# Nanobody variants against an HTH HARE-type domain-containing protein

Target, an HTH HARE-type domain-containing protein from Actinomycetota: MSSRVTMTYLEAAVHVLKAAQRPLTTKEITERAIDTGLLTPLGKTPHATMSAALYKAVQREQGIVKLEMPGEIRARRGSVRWALADT

Starting nanobody binder, numbered sequentially along the chain: QVQLQESGGGLVQAGGSLRLSCAASGRTSILEAMGWFRQAPGKEREFVAAIWQRVSYTNYADSVKGRFTISRDNAKNTVYLQMNSLKPEDTAVYYCAAALSSFTLDGIDYWGQGTQVTVSS

This is the structural model for those sequences.
Amino acid sequence: MSSRVTMTYLEAAVHVLKAAQRPLTTKEITERAIDTGLLTPLGKTPHATMSAALYKAVQREQGIVKLEMPGEIRARRGSVRWALADT
Amino acid sequence: QVQLQESGGGLVQAGGSLRLSCAASGRTSILEAMGWFRQAPGKEREFVAAIWQRVSYTNYADSVKGRFTISRDNAKNTVYLQMNSLKPEDTAVYYCAAALSSFTLDGIDYWGQGTQVTVSS
Repeated sequence: MSSRVTMTYLEAAVHVLKAAQRPLTTKEITERAIDTGLLTPLGKTPHATMSAALYKAVQREQGIVKLEMPGEIRARRGSVRWALADT
Repeated sequence: QVQLQESGGGLVQAGGSLRLSCAASGRTSILEAMGWFRQAPGKEREFVAAIWQRVSYTNYADSVKGRFTISRDNAKNTVYLQMNSLKPEDTAVYYCAAALSSFTLDGIDYWGQGTQVTVSS
């Protein structure tokens, strides 16, 4: 059983991305963060909050890279995935 | 404020190989990704391959996976596309592309002039 912690959305995203070892969508990051107890969504839209945190992290150069590219899901034009920047 | 110069296109027999180069000049430090699109006559320009500046990640269209390899030489600000096992359906104008953010057809910020690749059977 994982211990309960209070984290910002960005801190939770970093933990999820480290564990995943691959780029993830905002939905995947948010759902994994909730499922593993890193976030407790009280009275908010967690996917929208996560999206805002990730876009802000890119603007502030906080180690998040936005990857938007065509892939196997071509019908979902503009799909965004997030990754941790290499050091 | 970024210019892209492609080279290395040409005529090659099916099963052959070519290496495309794309040299970037100007304010290249702002680029997040570089890569390649291609356009055959009468078709829409389609994604081929991309490489990112700040992550060790490359992506390929399904039709070229296992045959094409994208790489870069940061000292020369140059991206390469090694094309092996070429097929007639690979015939197209290949465009170097660079993006500040989104490496999608709508999100490309800079395009090269294109280089013709023709694969004869």

All structures and binding effects described here were computed, and none was measured.

## 1. Tyr57→His and Asn59→Asp

This pair of edits in the binder's CDR2 was predicted to be beneficial relative to the starting design. Tyr57 had rested against target Pro23, Leu67 and Met69, whereas the smaller histidine reached only Pro23. Asp59 kept the asparagine's contact with target Met69 and added a salt bridge to Arg81, on a target strand. The new charge pair may have outweighed the lost packing, although the two edits were not separated. Both were carried forward, and the variant became the current lead.

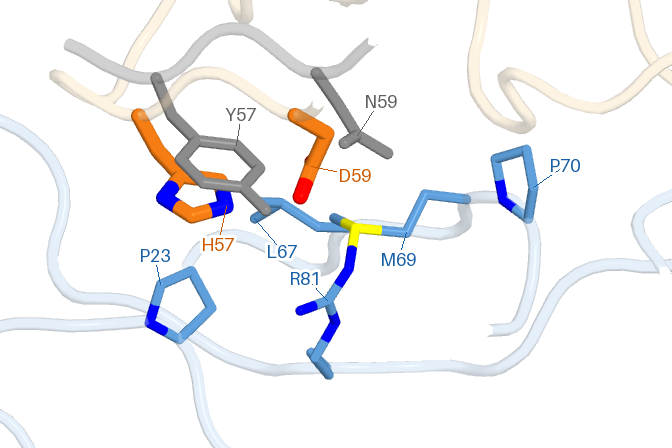
Tyr57→His and Asn59→Asp near target Pro23, Leu67, Met69, Pro70 and Arg81, with old side chains in gray, new ones in orange and target residues in blue. Only one of the repeated predictions is pictured each time, with dashes for its possible hydrogen bonds; the discussion ignores those that don't recur across predictions.

## 2. Ser102→Pro

Proline at this CDR3 position was computed to be unfavorable. In the current lead, Ser102 lay against target Glu68, but the variant could not be placed on the target with confidence. Proline removes both a hydroxyl and a backbone amide hydrogen, and its ring may have restricted the loop where it met the acidic residue. Serine was retained.

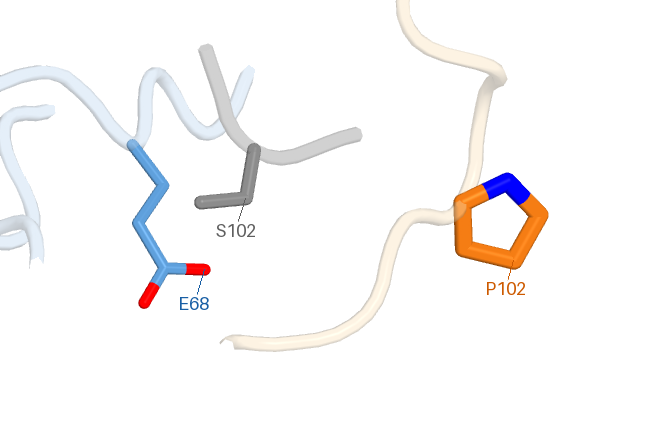
Ser102→Pro beside target Glu68, with the variant laid onto the earlier design's pose.

## 3. Arg54→Tyr and His57→Tyr

Placing two tyrosines in CDR2 was predicted to be deleterious. Arg54 had packed against target Val65 and shared a main-chain hydrogen bond with target Asp86, while His57 touched target Pro23. No reliable binding geometry emerged for the variant. Removing a positive charge near Asp86 could have been costly, as could restoring the larger ring at position 57. Neither edit was kept.

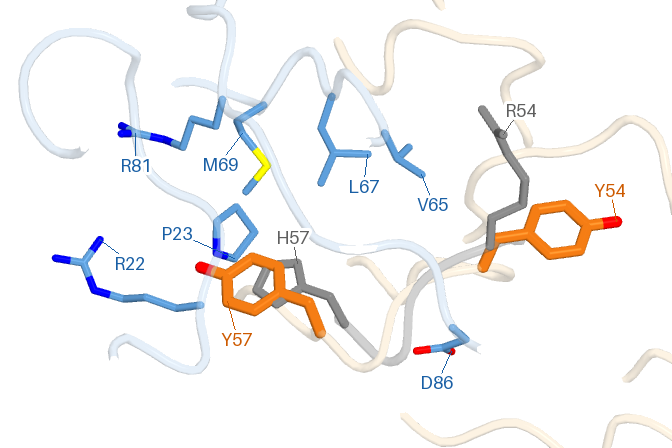
Arg54→Tyr and His57→Tyr with target Arg22, Pro23, Val65, Leu67, Met69, Arg81 and Asp86.

## 4. Phe103→Leu and Thr104→Ser

These neighboring CDR3 edits were predicted to be neutral together. Phe103 had formed a backbone-to-backbone hydrogen bond with target Glu68. Leu103 made such a bond with target Gly71 instead and packed against Pro70. Thr104 had leaned on target Met69 and Pro70, whereas the smaller serine only grazed Met69 through Glu72, along with Arg74.

Elsewhere in the binder, framework Phe37 met target Gly71 and Asp106 bonded to the backbone of target Arg74, while Ser56 lost its side-chain hydrogen bond to target Asp86. Gains and losses apparently balanced, and the current lead was unchanged.

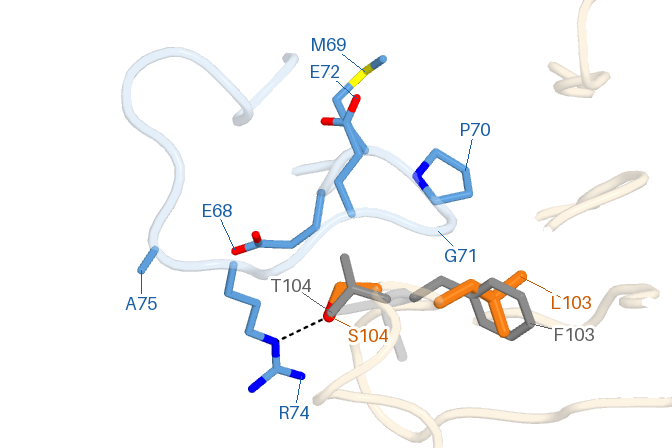
Phe103→Leu and Thr104→Ser alongside target Glu68 through Glu72, Arg74 and Ala75.

## 5. Asp59→Leu and Ser102→Lys

With one edit in CDR2 and one in CDR3, this variant was computed to be strongly unfavorable. Asp59 had contacted target Met69 and paired with Arg81, and Ser102 had sat against target Glu68. The variant's placement was uncertain. Leucine cannot form the salt bridge, and lysine, although opposite in charge to Glu68, may have been too long for the serine's site. The cost could not be divided between the edits, and both were dropped.

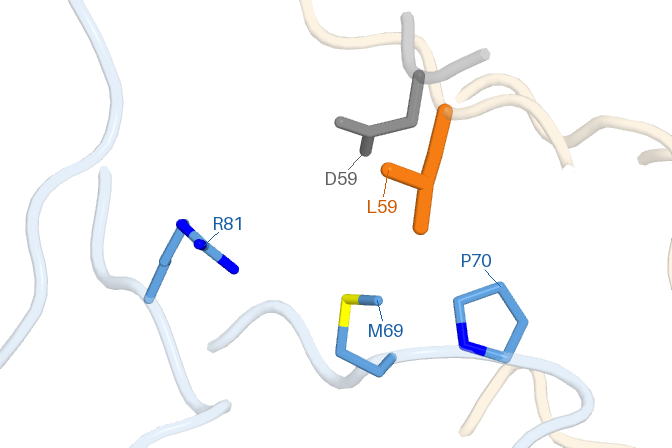
Asp59→Leu near target Met69, Pro70 and Arg81.

## 6. His57→Asn

On its own, this CDR2 edit was predicted to be deleterious. His57 had packed against Pro23 in a target loop, and with asparagine the complex had no well-defined pose. A flat ring can lie against proline, and the smaller amide probably offered a poorer surface for that contact. Histidine stayed in the current lead.

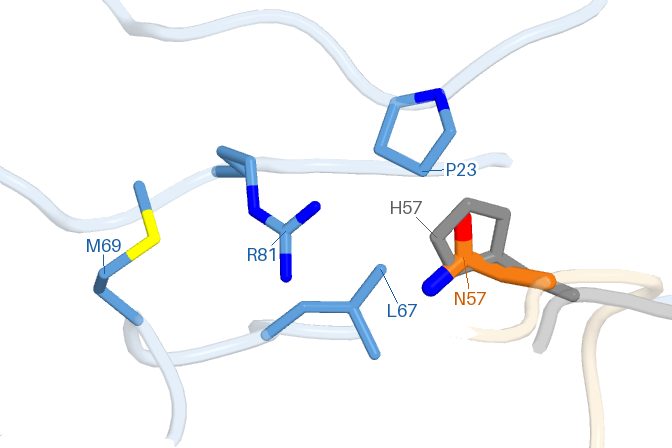
His57→Asn with target Pro23, Leu67, Met69 and Arg81.

## 7. Arg54→Pro and Val55→Ile

Editing these adjacent CDR2 residues was computed to be highly unfavorable. Both original side chains had touched target Val65, and the backbone of Arg54 had bonded to that of target Asp86. The variant gave no dependable model of the complex. Isoleucine adds only one carbon to valine, so proline, which constrains the main chain, seemed the likelier cause, although this variant could not establish that. The pair was discarded.

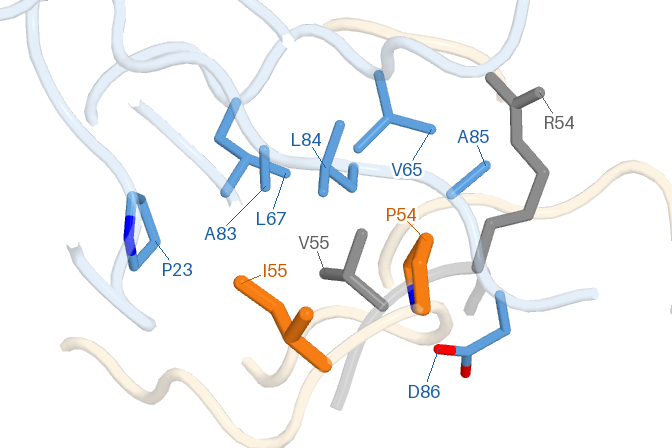
Arg54→Pro and Val55→Ile near target Pro23, Val65, Leu67 and Ala83 through Asp86.

## 8. Gln53→Gly and His57→Tyr

This CDR2 combination was predicted to be strongly deleterious. Gln53 had made no persistent contact with the target, His57 had rested on target Pro23, and the variant's position on the target was unresolved. Those contacts did not explain the size of the loss. Glycine may have loosened the loop, but tyrosine at position 57 also appeared in variant 3 and could have contributed to both outcomes. Neither edit was adopted.

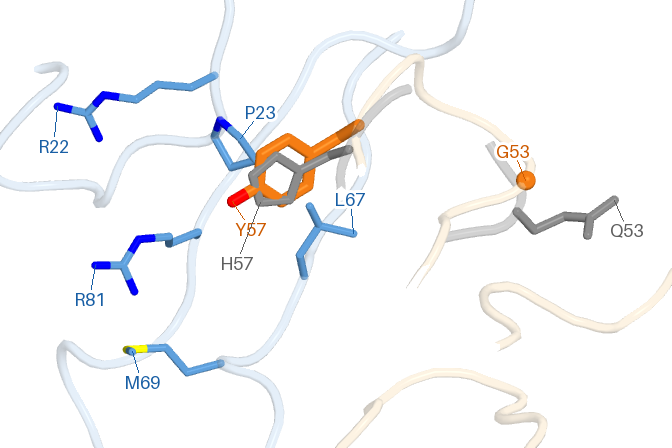
Gln53→Gly and His57→Tyr with target Arg22, Pro23, Leu67, Met69 and Arg81.

## 9. Arg54→Pro

Introduced alone into CDR2, this edit was computed to be strongly unfavorable. Arg54 had supplied packing against target Val65 and a main-chain hydrogen bond to target Asp86, and the proline variant again lacked a trustworthy pose. Proline has neither arginine's reach and charge nor an amide hydrogen, so it may have disturbed both interactions. It was sufficient for a loss like that of variant 7, which left the effect of isoleucine at position 55 unknown. Arginine was retained.

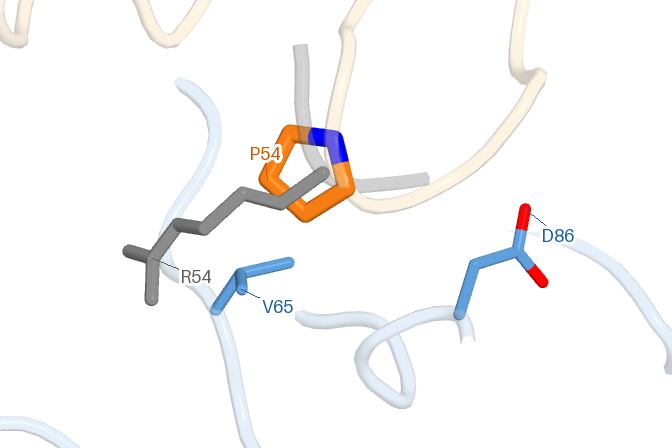
Arg54→Pro beside target Val65 and Asp86.

## 10. Ser56→Thr

This CDR2 edit was predicted to be neutral. Ser56 had formed hydrogen bonds to target Asp86 through both its backbone and its side chain, and Thr56 did the same. Threonine preserves the hydroxyl, and its additional methyl group apparently neither helped nor interfered. The current lead kept serine.

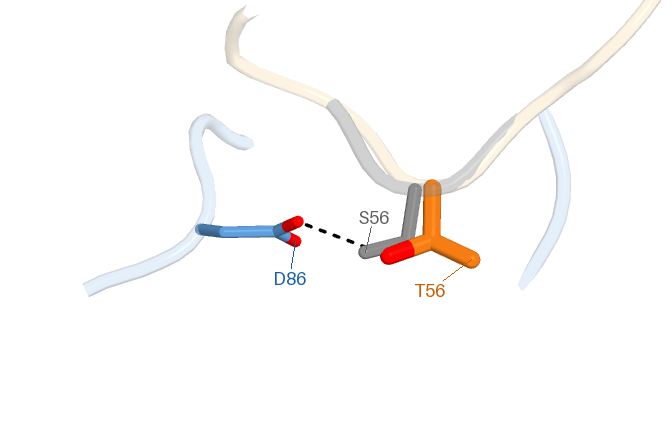
Ser56→Thr beside target Asp86.

## 11. Trp52→Tyr

Exchanging one aromatic residue for another in CDR2 was computed to be favorable. Trp52 had spanned target Leu67, Glu68 and Met69, whereas Tyr52 packed against Leu67 alone. In CDR3, binder Phe103 gained a main-chain hydrogen bond with target Gly71, and binder Asp106 gained a hydrogen bond to the backbone of target Arg74. Binder Ser56 lost its side-chain bond to target Asp86.

The smaller ring may have let CDR3 settle against the target loop while still covering hydrophobic Leu67. Similar bonds had appeared in the neutral variant 4, however, so they were probably not the whole explanation. Tyr52 was carried forward in the new current lead.

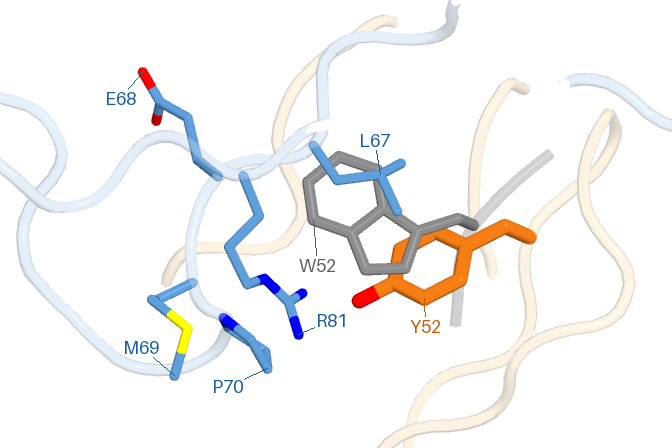
Trp52→Tyr with target Leu67, Glu68, Met69, Pro70 and Arg81.

## 12. Phe103→Thr

Threonine at this CDR3 position was predicted to be highly deleterious. In the current lead, Phe103 packed against target Pro70 and bonded, backbone to backbone, with Gly71. Thr103 contacted target Glu68 instead, and the binder moved on the target. Binder Ser102 lost its hydrogen bond to Glu68, and binder Thr104 and Asp106 lost their packing against target Glu72 and Ile73, respectively. A sizeable nonpolar side chain on Pro70 therefore seemed to help hold CDR3 in place. The edit was rejected.

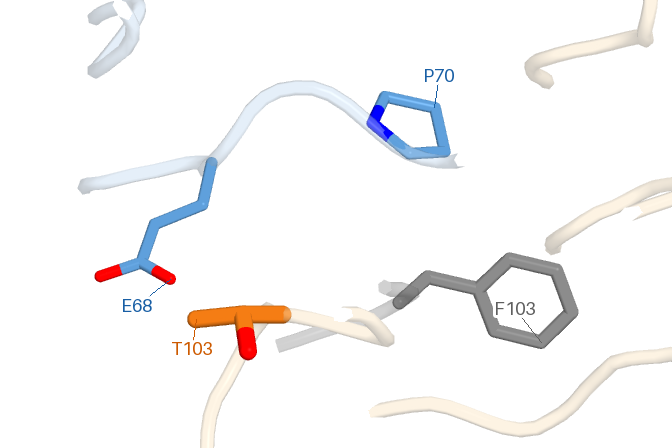
Phe103→Thr near target Glu68 and Pro70.

## 13. Val55→Gln

This single CDR2 edit was computed to be strongly unfavorable. Val55 had nestled against target Val65 and Leu67, two hydrophobic strand residues, and the glutamine variant could not be docked reliably. A longer, flexible side chain ending in a polar amide was probably a poor match for this nonpolar patch. Valine remained.

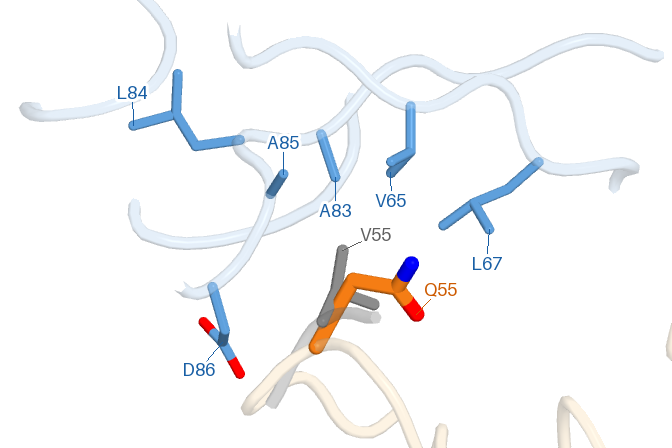
Val55→Gln with target Val65, Leu67 and Ala83 through Asp86.

## 14. Thr104→Leu

Leucine at this CDR3 position was predicted to be strongly deleterious. Thr104 had packed against target Glu72, whereas Leu104 only brushed target Glu68. The hydrogen bonds from binder Ser102 to Glu68 and from binder Asp106 to the backbone of target Arg74 both disappeared. Serine had been tolerated here as part of variant 4, suggesting that this charged part of the target suited a small hydroxyl-bearing residue better than a larger hydrocarbon. Threonine was kept.

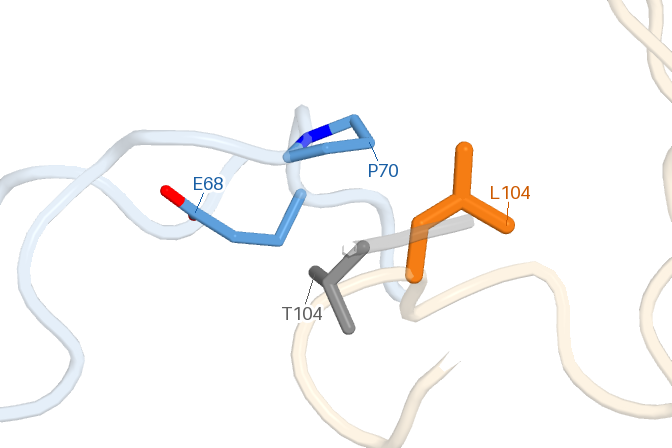
Thr104→Leu near target Glu68 and Pro70, with the old binder laid onto the new pose.

## 15. Phe103→Ser

This CDR3 edit was computed to be unfavorable. The phenylalanine's contacts with target Pro70 and Gly71 gave way to a hydrogen bond between the Ser103 backbone and target Lys66, and the binder shifted. As in variant 12, binder Ser102, Thr104 and Asp106 lost their respective interactions with target Glu68, Glu72 and Ile73.

In the new arrangement, binder Glu32 touched target Val65, and binder Phe47 and Ala50 touched target Met69. These contacts may explain why serine cost less than threonine, but neither small polar residue preserved the pose. The current lead was unchanged.

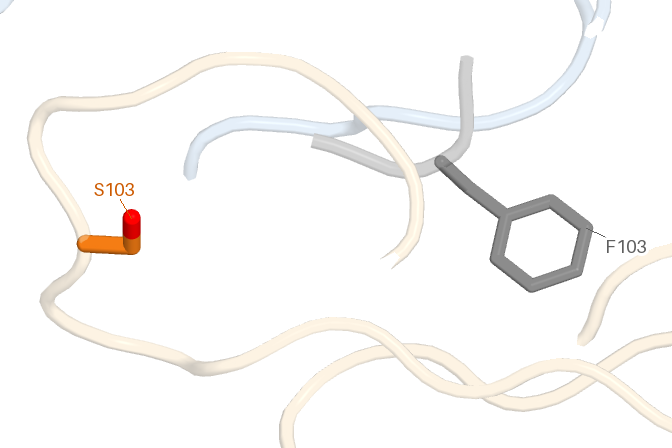
Phe103→Ser, with the old binder laid onto the new pose and no target residue close enough to be drawn.

## 16. Tyr52→Asp and Ser102→Glu

Adding an acidic residue to both CDR2 and CDR3 was predicted to be highly deleterious. Tyr52 had covered target Leu67, and Ser102 had lain against target Glu68 while hydrogen bonding to it and to Arg74. No convincing pose was obtained for the variant. Aspartate would put a charge beside a hydrophobic residue, and glutamate could be repelled by Glu68, so either edit might have been responsible. Both were dropped.

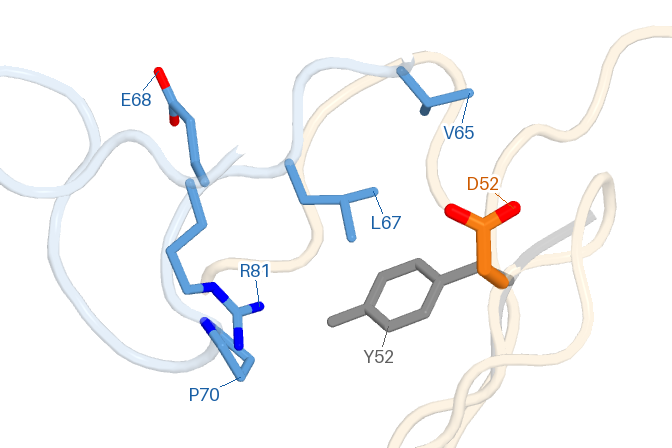
Tyr52→Asp near target Val65, Leu67, Glu68, Pro70 and Arg81, with the variant laid onto the earlier design's pose.

## 17. Ser56→Arg and Phe103→Leu

Together, these CDR2 and CDR3 edits were computed to be favorable. The Ser56 backbone had bonded to target Asp86, whereas Arg56 packed against that residue, placing a positive charge near it without a modelled salt bridge. Leu103 preserved the phenylalanine's packing on target Pro70 and its main-chain bond with Gly71, consistent with a need for nonpolar bulk at this site.

Binder Ala50 and Val55 gained contacts with target Pro70 and Ala83, respectively, and binder Thr104 moved from target Glu72 to Glu68. Neither edit was examined alone, so the improvement could be assigned only to the pair. Both were carried forward.

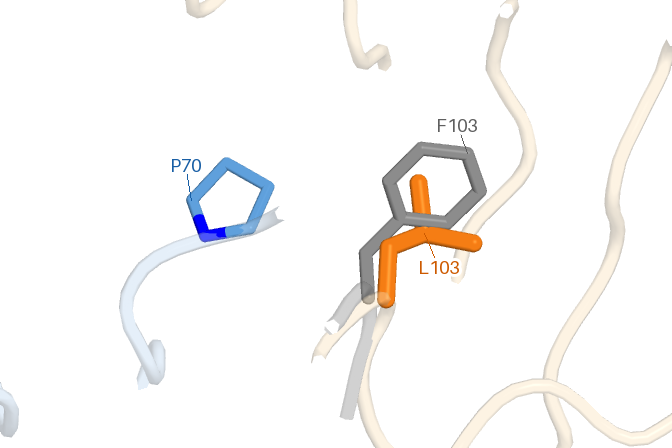
Phe103→Leu beside target Pro70.

## Final design and target preferences

Variant 17 was the best design overall, differing from the start by Trp52→Tyr, Ser56→Arg, Tyr57→His, Asn59→Asp and Phe103→Leu. Its predicted binding was far better than that of the starting nanobody, and its interface was modelled with moderate confidence.

Final sequence: QVQLQESGGGLVQAGGSLRLSCAASGRTSILEAMGWFRQAPGKEREFVAAIYQRVRHTDYADSVKGRFTISRDNAKNTVYLQMNSLKPEDTAVYYCAAALSSLTLDGIDYWGQGTQVTVSS

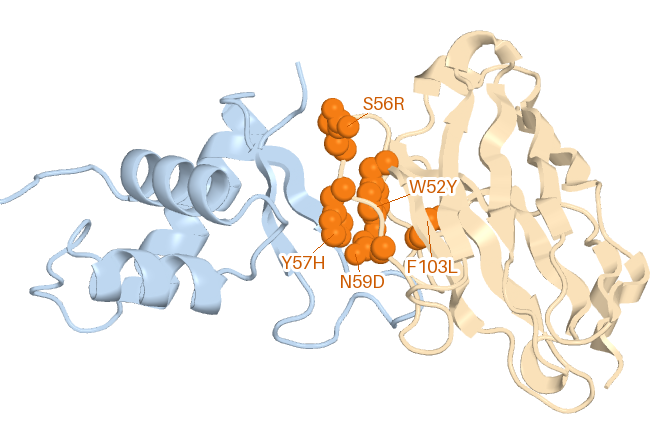
The final complex, with the target in pale blue, the binder in pale orange and side chains that differ from the start as orange spheres.

In CDR2, the predictions favored covering the target's hydrophobic Val65, Leu67 and Ala83, with a compact nonpolar valine at binder position 55 and tyrosine rather than tryptophan at 52. Around this patch they favored Arg54, with its main-chain bond to target Asp86, a histidine ring at 57 against target Pro23, and an acidic residue at 59 opposite target Arg81. Position 56 was more permissive, accepting serine, threonine or, together with Leu103, arginine.

In CDR3, the predictions favored a substantial hydrophobic residue, leucine or phenylalanine, at 103 against target Pro70, flanked by small hydroxyl-bearing residues at 102 and 104 near target Glu68. Binder Leu103, Leu105 and Asp106 formed hydrogen bonds to the target backbone at Gly71, Glu72 and Arg74, while framework Phe37 and Phe47 packed against the same loop. The contributions of Leu105, Asp106 and the framework residues were not tested by edits.

The predictions argued against proline at 54 or 102, glutamine at 55, asparagine at 57, small polar residues at 103 and leucine at 104. Aspartate or glutamate at 52 and 102, leucine at 59, lysine at 102, glycine at 53, tyrosine at 54 and a return to tyrosine at 57 appeared only in unfavorable pairs, so the case against each was weaker.